# Fitting an antibody to a VOC domain-containing protein

This site on a VOC domain-containing protein from Gammaproteobacteria poses a mixed chemical problem. Nonpolar side chains, charges and exposed backbone lie close together, and a binder must cover them without leaving buried polar groups unpaired. The structures and outcomes described here all come from computer predictions of the interface, not from measurements.

Target sequence: MQFDHIGLVVPDLASGEAYCREVLGLTRFSVAVEDPLQKVWVQFVHDEGGLCYELVAPATEDSPVTQVLKTRRNVINHLAYRVPCLAESAARLRDQRHLPLGPSQPAIAFGGAHVQFFLSPLGHIVELIEAPTA

Starting antibody Fv: VH: QVQLVQSGAEVKKPGASVKVSCKASGYNFKYYFINWVRQATGQGLEWMGWILPYYGKTGYAQKFQGRVTMTRNTSISTAYMELSSLRSEDTAVYYCARPPEGKGGSPLAYWGQGTTVTVSS VL: QSVLTQPPSVSAAPGQKVTISCSGSSSNVGRYFVSWYQQLPGTAPKLLIYDDDQRLSGIPDRFSGSKSGTSATLGITGLQTGDEADYYCGTADSSLGLQLVFGGGTKLTVL

The two are predicted to dock like this:
């Protein structure tokens, strides 16, 4: 497993970007991408040390992240890891008492790579991203 | 192996349209943006726009808004760029390009071979 | 006129180091990831660097990228005659709606 990013739920990408730029001094952003299947907007930002944040905003009122914003619980939403084979790593996480939060799905923000979210036995959300090794 | 293979050279008269194709192979076509970039002889690169084949959603450079149409046929993994009302200034090599694995839209890692479009009377 | 400014040409001897600058603004280089491309004569551009400083797989480590403020830099060490090419920076720009933009290009001559 290789660490990829921290997911941050924000009310909209403009306010999330403004916070990262104006408060945290970050200057290294991706282009924002809409994923209509997952009903979110996604934008990546890196700090100078290479730490990656994924800003996630609702694209519609029925977006799955809208409840996170209403409760303000889990706005530091998930830790994401790259794995060579999603099926194998998902099976290992299930054997280690991780609960899948849904099926694997393609993620447009990762060029269609399949992702899957889990609730860990420590209570945080883990995302697996299928990434072929070089 | 990721490949983008473009249609052959075109010669057009001013006022005509041209439609360039870009056939993709070696990856799941519908999940990666296809960008179109052109380059006139002795000039720099000029971004024209992009399409996400999954939804057919497009974004065009302001300069080409109203003259460019980008489409795709996912059943044959092919993207298209059509440029209308051609002028001599549109004489260029036209490239399709795709981002690297795990990226959403902007760096261009894989390029087609280019399609020369010549506009002359 | 390109929104990203690059020097029109640079030159150095084999084995030496060069840097190529890409000057932008807060609406592009100061906001979005920068990429660098090499174009050999008669060929399509080749991605060297993405996300400001990440080498694409297969690119030698004598190529490097960095960014400070609204300026990005491509560094090339151990110059070889095969490095003679045009080099372009690219990024997003938000000033006229979201678009991708390229610098005007820099011709590298290896003397």
């Amino acid at each position: 497993m290789q660490f990829d990013h921290i997911g941050l739920v924000v009310p909209d990408l403009a306010s999330g970007e403004a916070y990262c730029r104006e408060v945290l001094g970050l200057t290294r952003f991706s282009v924002a991408v809409e994923d209509p299947l997952q009903k979110v907007w996604v934008q990546f930002v890196h700090d100078e040390g290479g730490l990656c944040y994924e800003l996630v905003a609702p694209a519609t009122e029925d977006s799955p992240v809208t409840q996170v914003l209403k409760t303000r619980r889990n706005v530091i939403n998930h830790l994401a890891y790259r794995v060579p084979c999603l099926a194998e790593s998902a099976a290992r996480l299930r054997d280690q008492r991780h609960l899948p939060l849904g099926p694997s799905q393609p993620a447009i923000a990762f060029g269609g790579a399949h992702v899957q979210f889990f609730l860990s036995p420590l209570g945080h959300i883990v995302e697996l991203i299928e990434a072929p090794t070089a | 192996q990721v490949q983008l293979v473009q249609s052959g050279a075109e010669v057009k008269k001013p006022g005509a349209s041209v439609k360039v194709s870009c056939k993709a192979s070696g990856y799941n076509f519908k999940y990666y943006f296809i960008n179109w970039v052109r380059q006139a002889t002795g000039q720099g690169l000029e971004w024209m726009g992009w399409i996400l084949p999954y939804y057919g959603k497009t974004g065009y450079a302001q300069k080409f808004q109203g003259r460019v149409t980008m489409t795709r046929n996912t059943s044959i993994s092919t993207a298209y760029m059509e440029l209308s009302s051609l002028r001599s200034e549109d004489t260029a090599v036209y490239y399709c390009a795709r981002p690297p694995e795990g990226k959403g839209g902007s760096p261009l890692a894989y390029w087609g071979q280019g399609t020369t479009v010549t506009v002359s009377s | 006129q390109s929104v990203l400014t690059q020097p029109p040409s640079v030159s150095a001897a084999p084995g030496q180091k060069v840097t190529i600058s890409c000057s932008g603004s807060s609406s592009n280089v100061g906001r979005y990831f920068v990429s660098w491309y090499q174009q050999l004569p008669g060929t399509a551009p080749k991605l060297l660097i993405y996300d400001d400083d990440q080498r694409l797989s297969g690119i030698p480590d004598r190529f490097s990228g960095s960014k400070s403020g609204t300026s990005a830099t491509l560094g090339i060490t151990g110059l070889q005659t095969g490095d003679e090419a045009d080099y372009y920076c690219g990024t997003a720009d938000s000033s006229l709606g979201l678009q991708l933009v390229f610098g005007g290009g820099t011709k590298l001559t290896v003397l």

HC and LC denote the binder's heavy and light chains, each numbered sequentially as shown.

## The heavy-chain loops

Q: Where does HC p.Tyr32His/p.Lys103Ile stand relative to the starting design?

A: It is predicted to fall behind, so the start is retained. These edits put a smaller ring in CDR-H1 and remove a positive charge from CDR-H3. Neither design docks reliably in the models, so contacts cannot explain the difference.

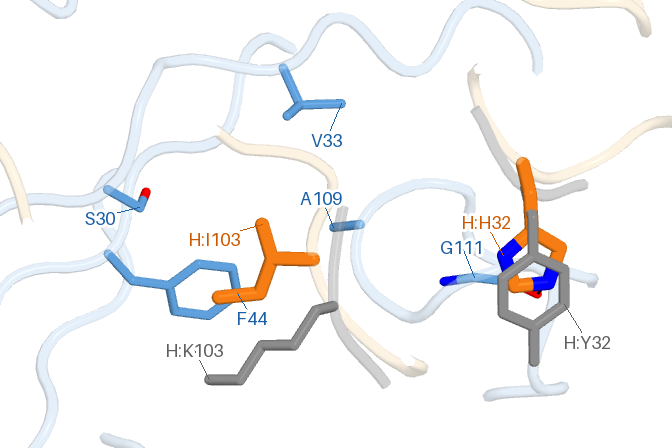
HC p.Tyr32His/p.Lys103Ile is shown with target Val33, Phe44 and Gly111, with old side chains gray, new ones orange and target residues blue. In every panel, a dashed line is a polar contact in that particular model; the description keeps to bonds found in a majority of the models.

Q: Can I order HC p.Gly102Trp/p.Lys103Val without worrying about losing binding?

A: No, predicted binding drops, and the start stays. CDR-H3 becomes more hydrophobic, but the binder's placement remains too uncertain to interpret.

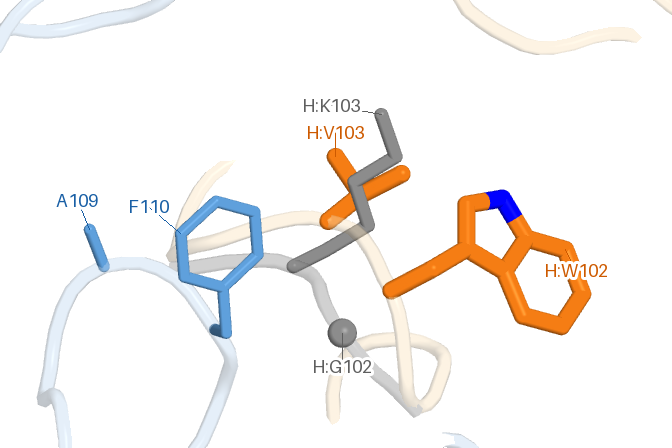
HC p.Gly102Trp/p.Lys103Val appears with target Ala109 and Phe110.

Q: If HC p.Tyr55Asn is adopted, is it worth keeping?

A: Yes, predicted binding improves greatly, making this the best design so far. The complex now has a credible arrangement, although Asn55 in CDR-H2 only grazes target Pro36. The gain may come from removing an obstructive ring, since the new amide makes so little contact.

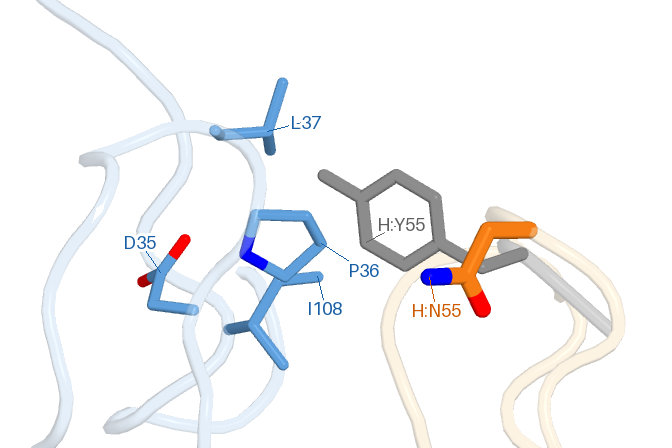
HC p.Tyr55Asn appears with target Asp35, Pro36 and Leu37.

Q: Assume HC p.Tyr32Arg/p.Gly104Asp is introduced. Is binding predicted to drop?

A: Yes, it is predicted to drop, and both edits are discarded. HC Arg32 still rests against target Gly111 but lacks the tyrosine's hydrogen bond to that backbone. HC Asp104 exchanges glycine's backbone hydrogen bond with target Ala109 for glancing contacts. Either edit could be responsible.

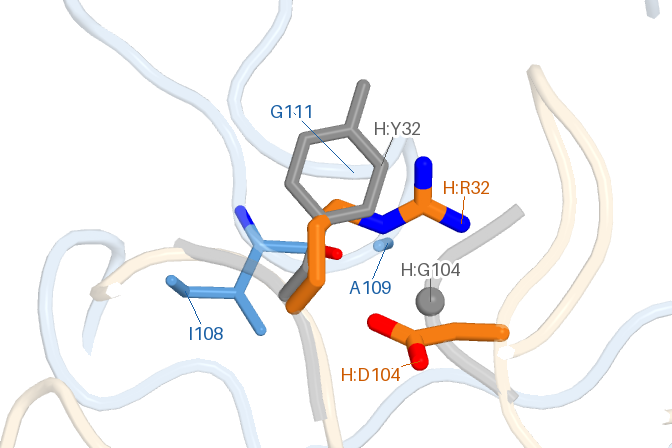
HC p.Tyr32Arg/p.Gly104Asp appears with target Ile108, Ala109 and Gly111.

Q: How does HC p.Gly102Asp alter the interaction?

A: The modelled interaction weakens, so glycine stays. HC Gly102 skims target Ala109, Phe110 and Gly111, while aspartate brushes target Arg82 and Phe110 without forming a salt bridge. An unpaired charge may cost more than HC Tyr54 gains by newly reaching target Ile108.

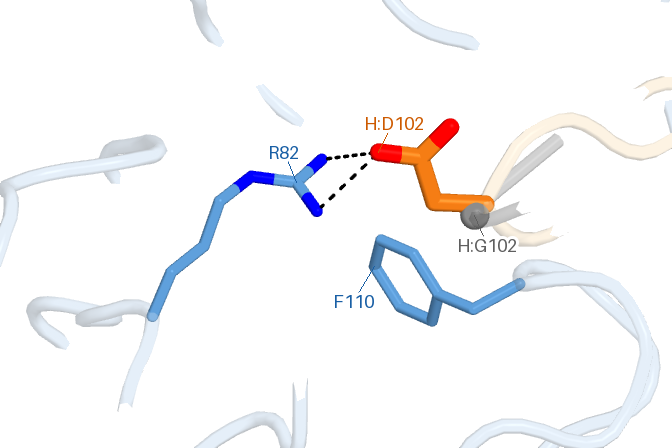
HC p.Gly102Asp appears with target Arg82 and Phe110.

## Across both chains

Q: Is HC p.Tyr32Leu/LC p.Leu98Ala worth synthesizing for tighter binding?

A: Likely yes: predicted binding improves, and both edits are carried forward. HC Leu32 keeps the contact with target Gly111 without tyrosine's hydrogen bond, suggesting that bond is dispensable. In CDR-L3, the shorter Ala98 largely withdraws from target Val31. Meanwhile, LC Tyr32 settles against target Ser30 and Val31, and HC Tyr54 against target Ile108. This repacking may explain the gain, but neither edit can be credited alone.

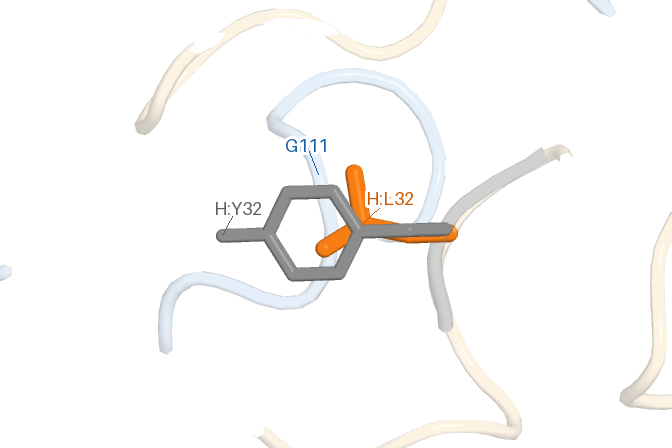
HC p.Tyr32Leu appears with target Gly111.

Q: Where does HC p.Gly104Tyr/LC p.Asp52Trp stand against the best design so far?

A: It is far behind in predicted binding and is dropped. HC Tyr104 lies against target Val31, Val33 and Phe44, but the backbone bond to target Ala109 disappears. In CDR-L2, Trp52 leans on target Arg28 where aspartate forms a salt bridge. The added packing, even with new LC contacts to target Arg21 and Thr27, apparently cannot repay those polar losses.

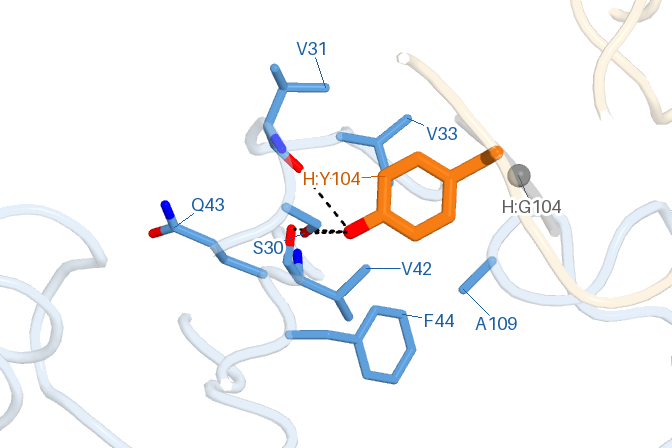
HC p.Gly104Tyr appears with target Val31, Val33, Phe44 and Ala109.

Q: Can I order HC p.Leu52Val/LC p.Asp53Tyr without risking binding?

A: No, computed binding falls sharply, and neither edit stays. HC Leu52 covers target Pro36 and Ile108, whereas the shorter valine finds no lasting contact. LC Tyr53 gives up aspartate's salt bridge to target Arg28, and HC Tyr31 loses target Leu37. Lost packing and lost charge pairing may both contribute.

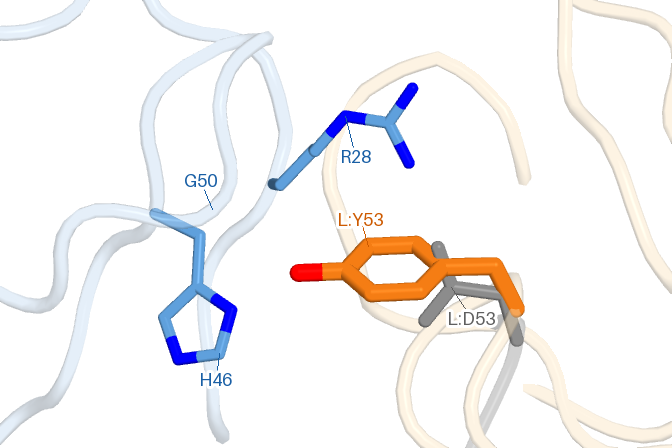
LC p.Asp53Tyr appears with target Arg28, His46 and Gly50.

Q: Would HC p.Gly102Gln/LC p.Ala92Val be worth keeping?

A: No, predicted binding declines. HC Gln102 only skims target Ala109, while LC Val92 firms up alanine's faint contact with target Val31. HC Lys103 gains a salt bridge to target Asp4 and contact with Phe44, but approaches the target's positive Arg82. That repulsion may matter, as may the lost packing of HC Tyr54 on target Ile108 and LC Tyr32 on target Val31.

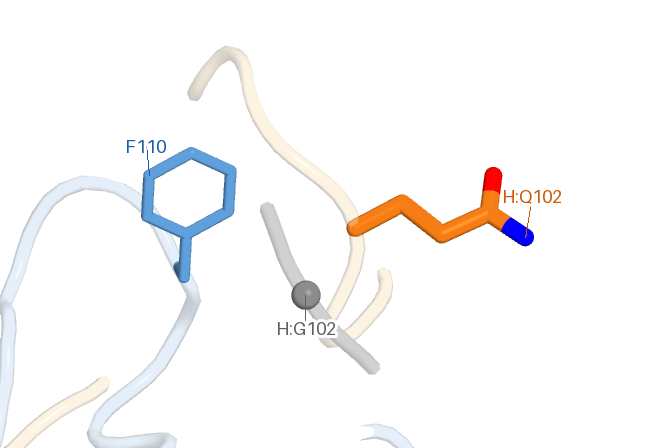
HC p.Gly102Gln appears with target Phe110.

Q: With HC p.Tyr54His/LC p.Asp52Gly, is binding predicted to drop?

A: Yes, the predicted drop is large, and the pair is rejected. The edits replace a ring covering target Pro36, Leu37 and Ile108 and remove a charge partner of target Arg28. The variant cannot be placed reliably, so its own contacts are unknown.

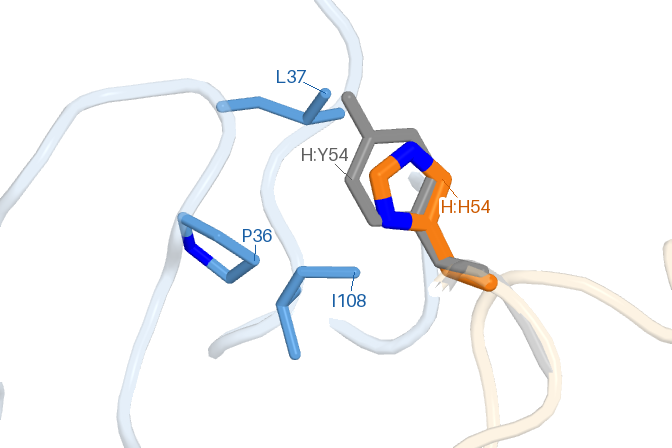
HC p.Tyr54His appears with target Pro36, Leu37 and Ile108.

Q: How does LC p.Tyr32Trp/p.Asp51Glu alter the interaction?

A: The predicted interaction is diminished, so neither edit is kept. LC Trp32 meets target Phe29, Ser30 and Val31 just as tyrosine does. LC Glu51 loses the hydrogen bond from Asp51's backbone to target Arg28 and merely brushes target His46. Despite new CDR-L1 contacts with target Arg21, the result suggests that preserving charge and aromaticity does not guarantee fit.

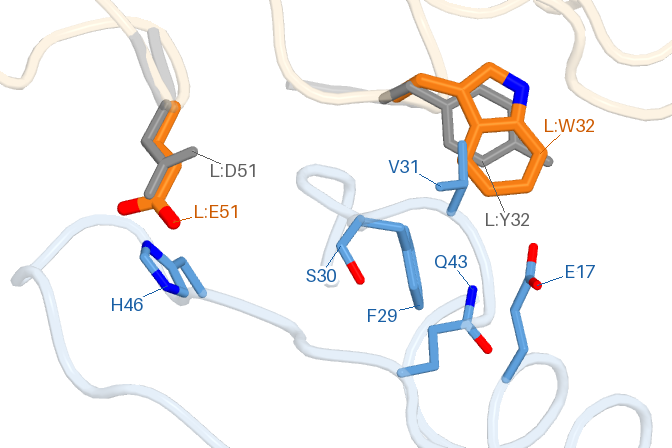
LC p.Tyr32Trp/p.Asp51Glu appears with target Phe29, Ser30, Val31 and His46.

## Around target Val31, Pro36 and Ile108

Q: Is HC p.Tyr54Leu/p.Ser106Leu worth synthesizing for tighter binding?

A: Probably, since predicted binding rises, and both edits join the best design so far. HC Leu54 retains target Pro36 and Leu37 but releases Ile108. HC Leu106 nestles against target Val31, which serine hardly reaches, while LC Tyr32 lets go of it. Leucine plausibly suits both nonpolar spots, though this step does not separate their contributions.

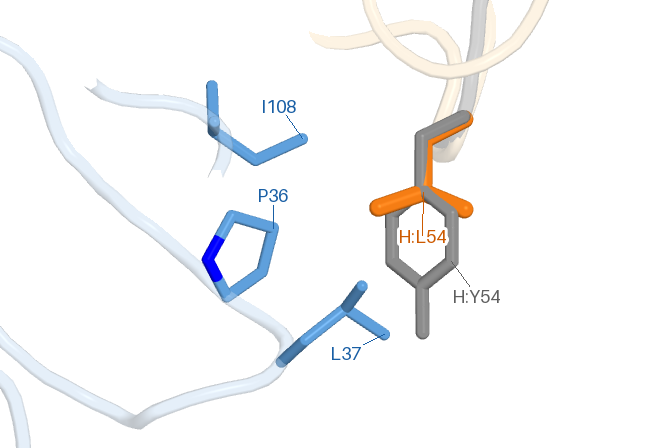
HC p.Tyr54Leu appears with target Pro36, Leu37 and Ile108.

Q: Where does HC p.Tyr31His/p.Gly104Pro stand against the best design so far?

A: It trails in predicted binding and is set aside. HC His31 keeps target Pro106, Ile108 and Gly112 but loses Leu37. HC Pro104 contacts target Val33 and Ala109 without glycine's backbone hydrogen bond. Target Ile108 swaps HC Phe33 for HC Leu54, and LC Tyr32 regains target Val31. The smaller ring or the stiffer loop could account for the decline.

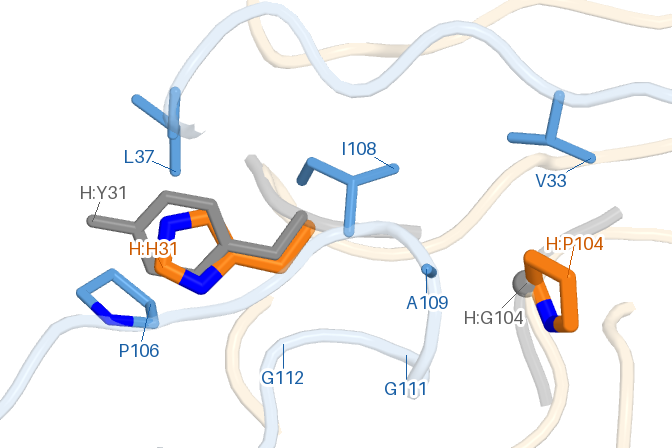
HC p.Tyr31His/p.Gly104Pro appears with target Val33, Leu37, Pro106 and Ala109.

## CDR-L1 and target Phe29

Q: Can I order LC p.Arg31Leu/p.Tyr32Asp without fear of losing binding?

A: No, binding is expected to fall steeply, and both edits are discarded. LC Arg31, although near the target's positive Arg21, forms a salt bridge with target Glu17 and a backbone hydrogen bond with target Phe29. LC Tyr32 covers target Phe29 and Ser30. With that charge and ring replaced, the model finds no dependable arrangement.

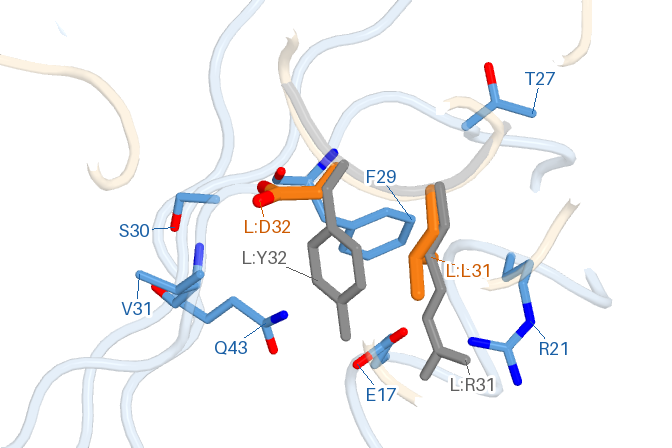
LC p.Arg31Leu/p.Tyr32Asp is laid onto the earlier design's pose, with target Glu17, Arg21, Phe29 and Ser30.

Q: If LC p.Tyr32Leu is adopted alone, is it worth keeping?

A: No, predicted binding declines greatly, and the docking becomes uncertain. Because this edit stands alone, it implicates the tyrosine directly. Its broad, flat ring probably fits against target Phe29 and Ser30 in a way that branched leucine cannot.

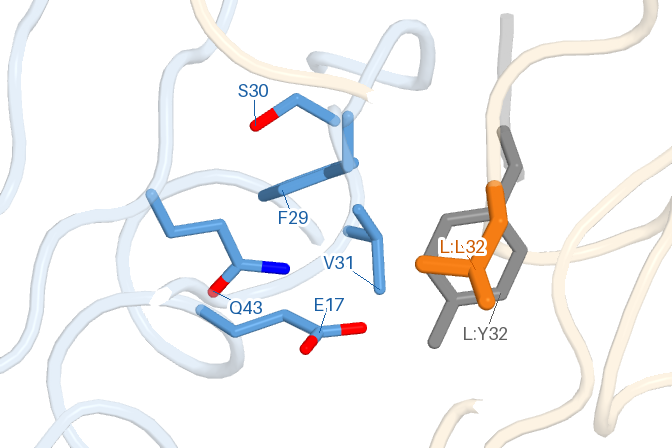
LC p.Tyr32Leu appears with target Phe29, Ser30 and Val31.

## The whole interface

The best design overall carries HC p.Tyr32Leu/p.Tyr54Leu/p.Tyr55Asn/p.Ser106Leu and LC p.Leu98Ala. It has a confidently modelled interface and is predicted to bind far better than the start.

Final sequence: VH: QVQLVQSGAEVKKPGASVKVSCKASGYNFKYLFINWVRQATGQGLEWMGWILPLNGKTGYAQKFQGRVTMTRNTSISTAYMELSSLRSEDTAVYYCARPPEGKGGLPLAYWGQGTTVTVSS VL: QSVLTQPPSVSAAPGQKVTISCSGSSSNVGRYFVSWYQQLPGTAPKLLIYDDDQRLSGIPDRFSGSKSGTSATLGITGLQTGDEADYYCGTADSSLGAQLVFGGGTKLTVL

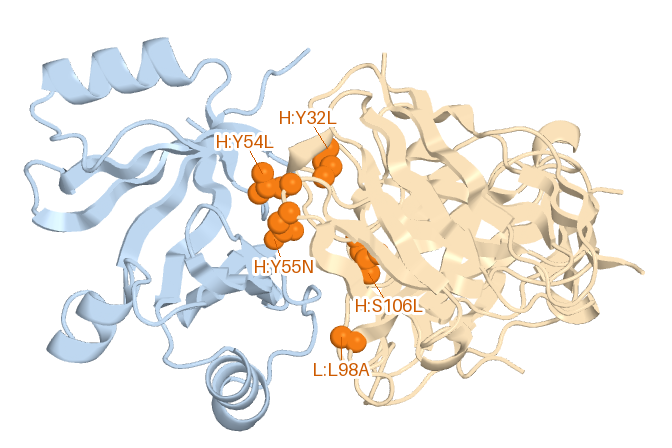
The final complex shows the target in pale blue, the binder in pale orange and side chains that differ from the start as orange spheres.

On the heavy chain, the predictions favor nonpolar cover for target Val31, Val33, Pro36, Leu37 and Ile108, supplied by aromatic HC Tyr31 and Phe33 and leucines at HC 52, 54 and 106. They also favor leucine at HC 32, asparagine over tyrosine at HC 55, and glycines at HC 102 and 104, the latter bonding to the backbone of target Ala109.

On the light chain, they favor Tyr32 and Phe33 against target Phe29 and Ser30. Polar partners complete the interface: LC Asp52, Asp53 and the backbone of Asp51 for target Arg28, LC Arg31 for target Glu17, and HC Lys57 for target Glu34.

The predictions argue against adding side chains at those two glycines, replacing LC Tyr32, or trading salt bridges for bulk, though much of this evidence comes from paired edits.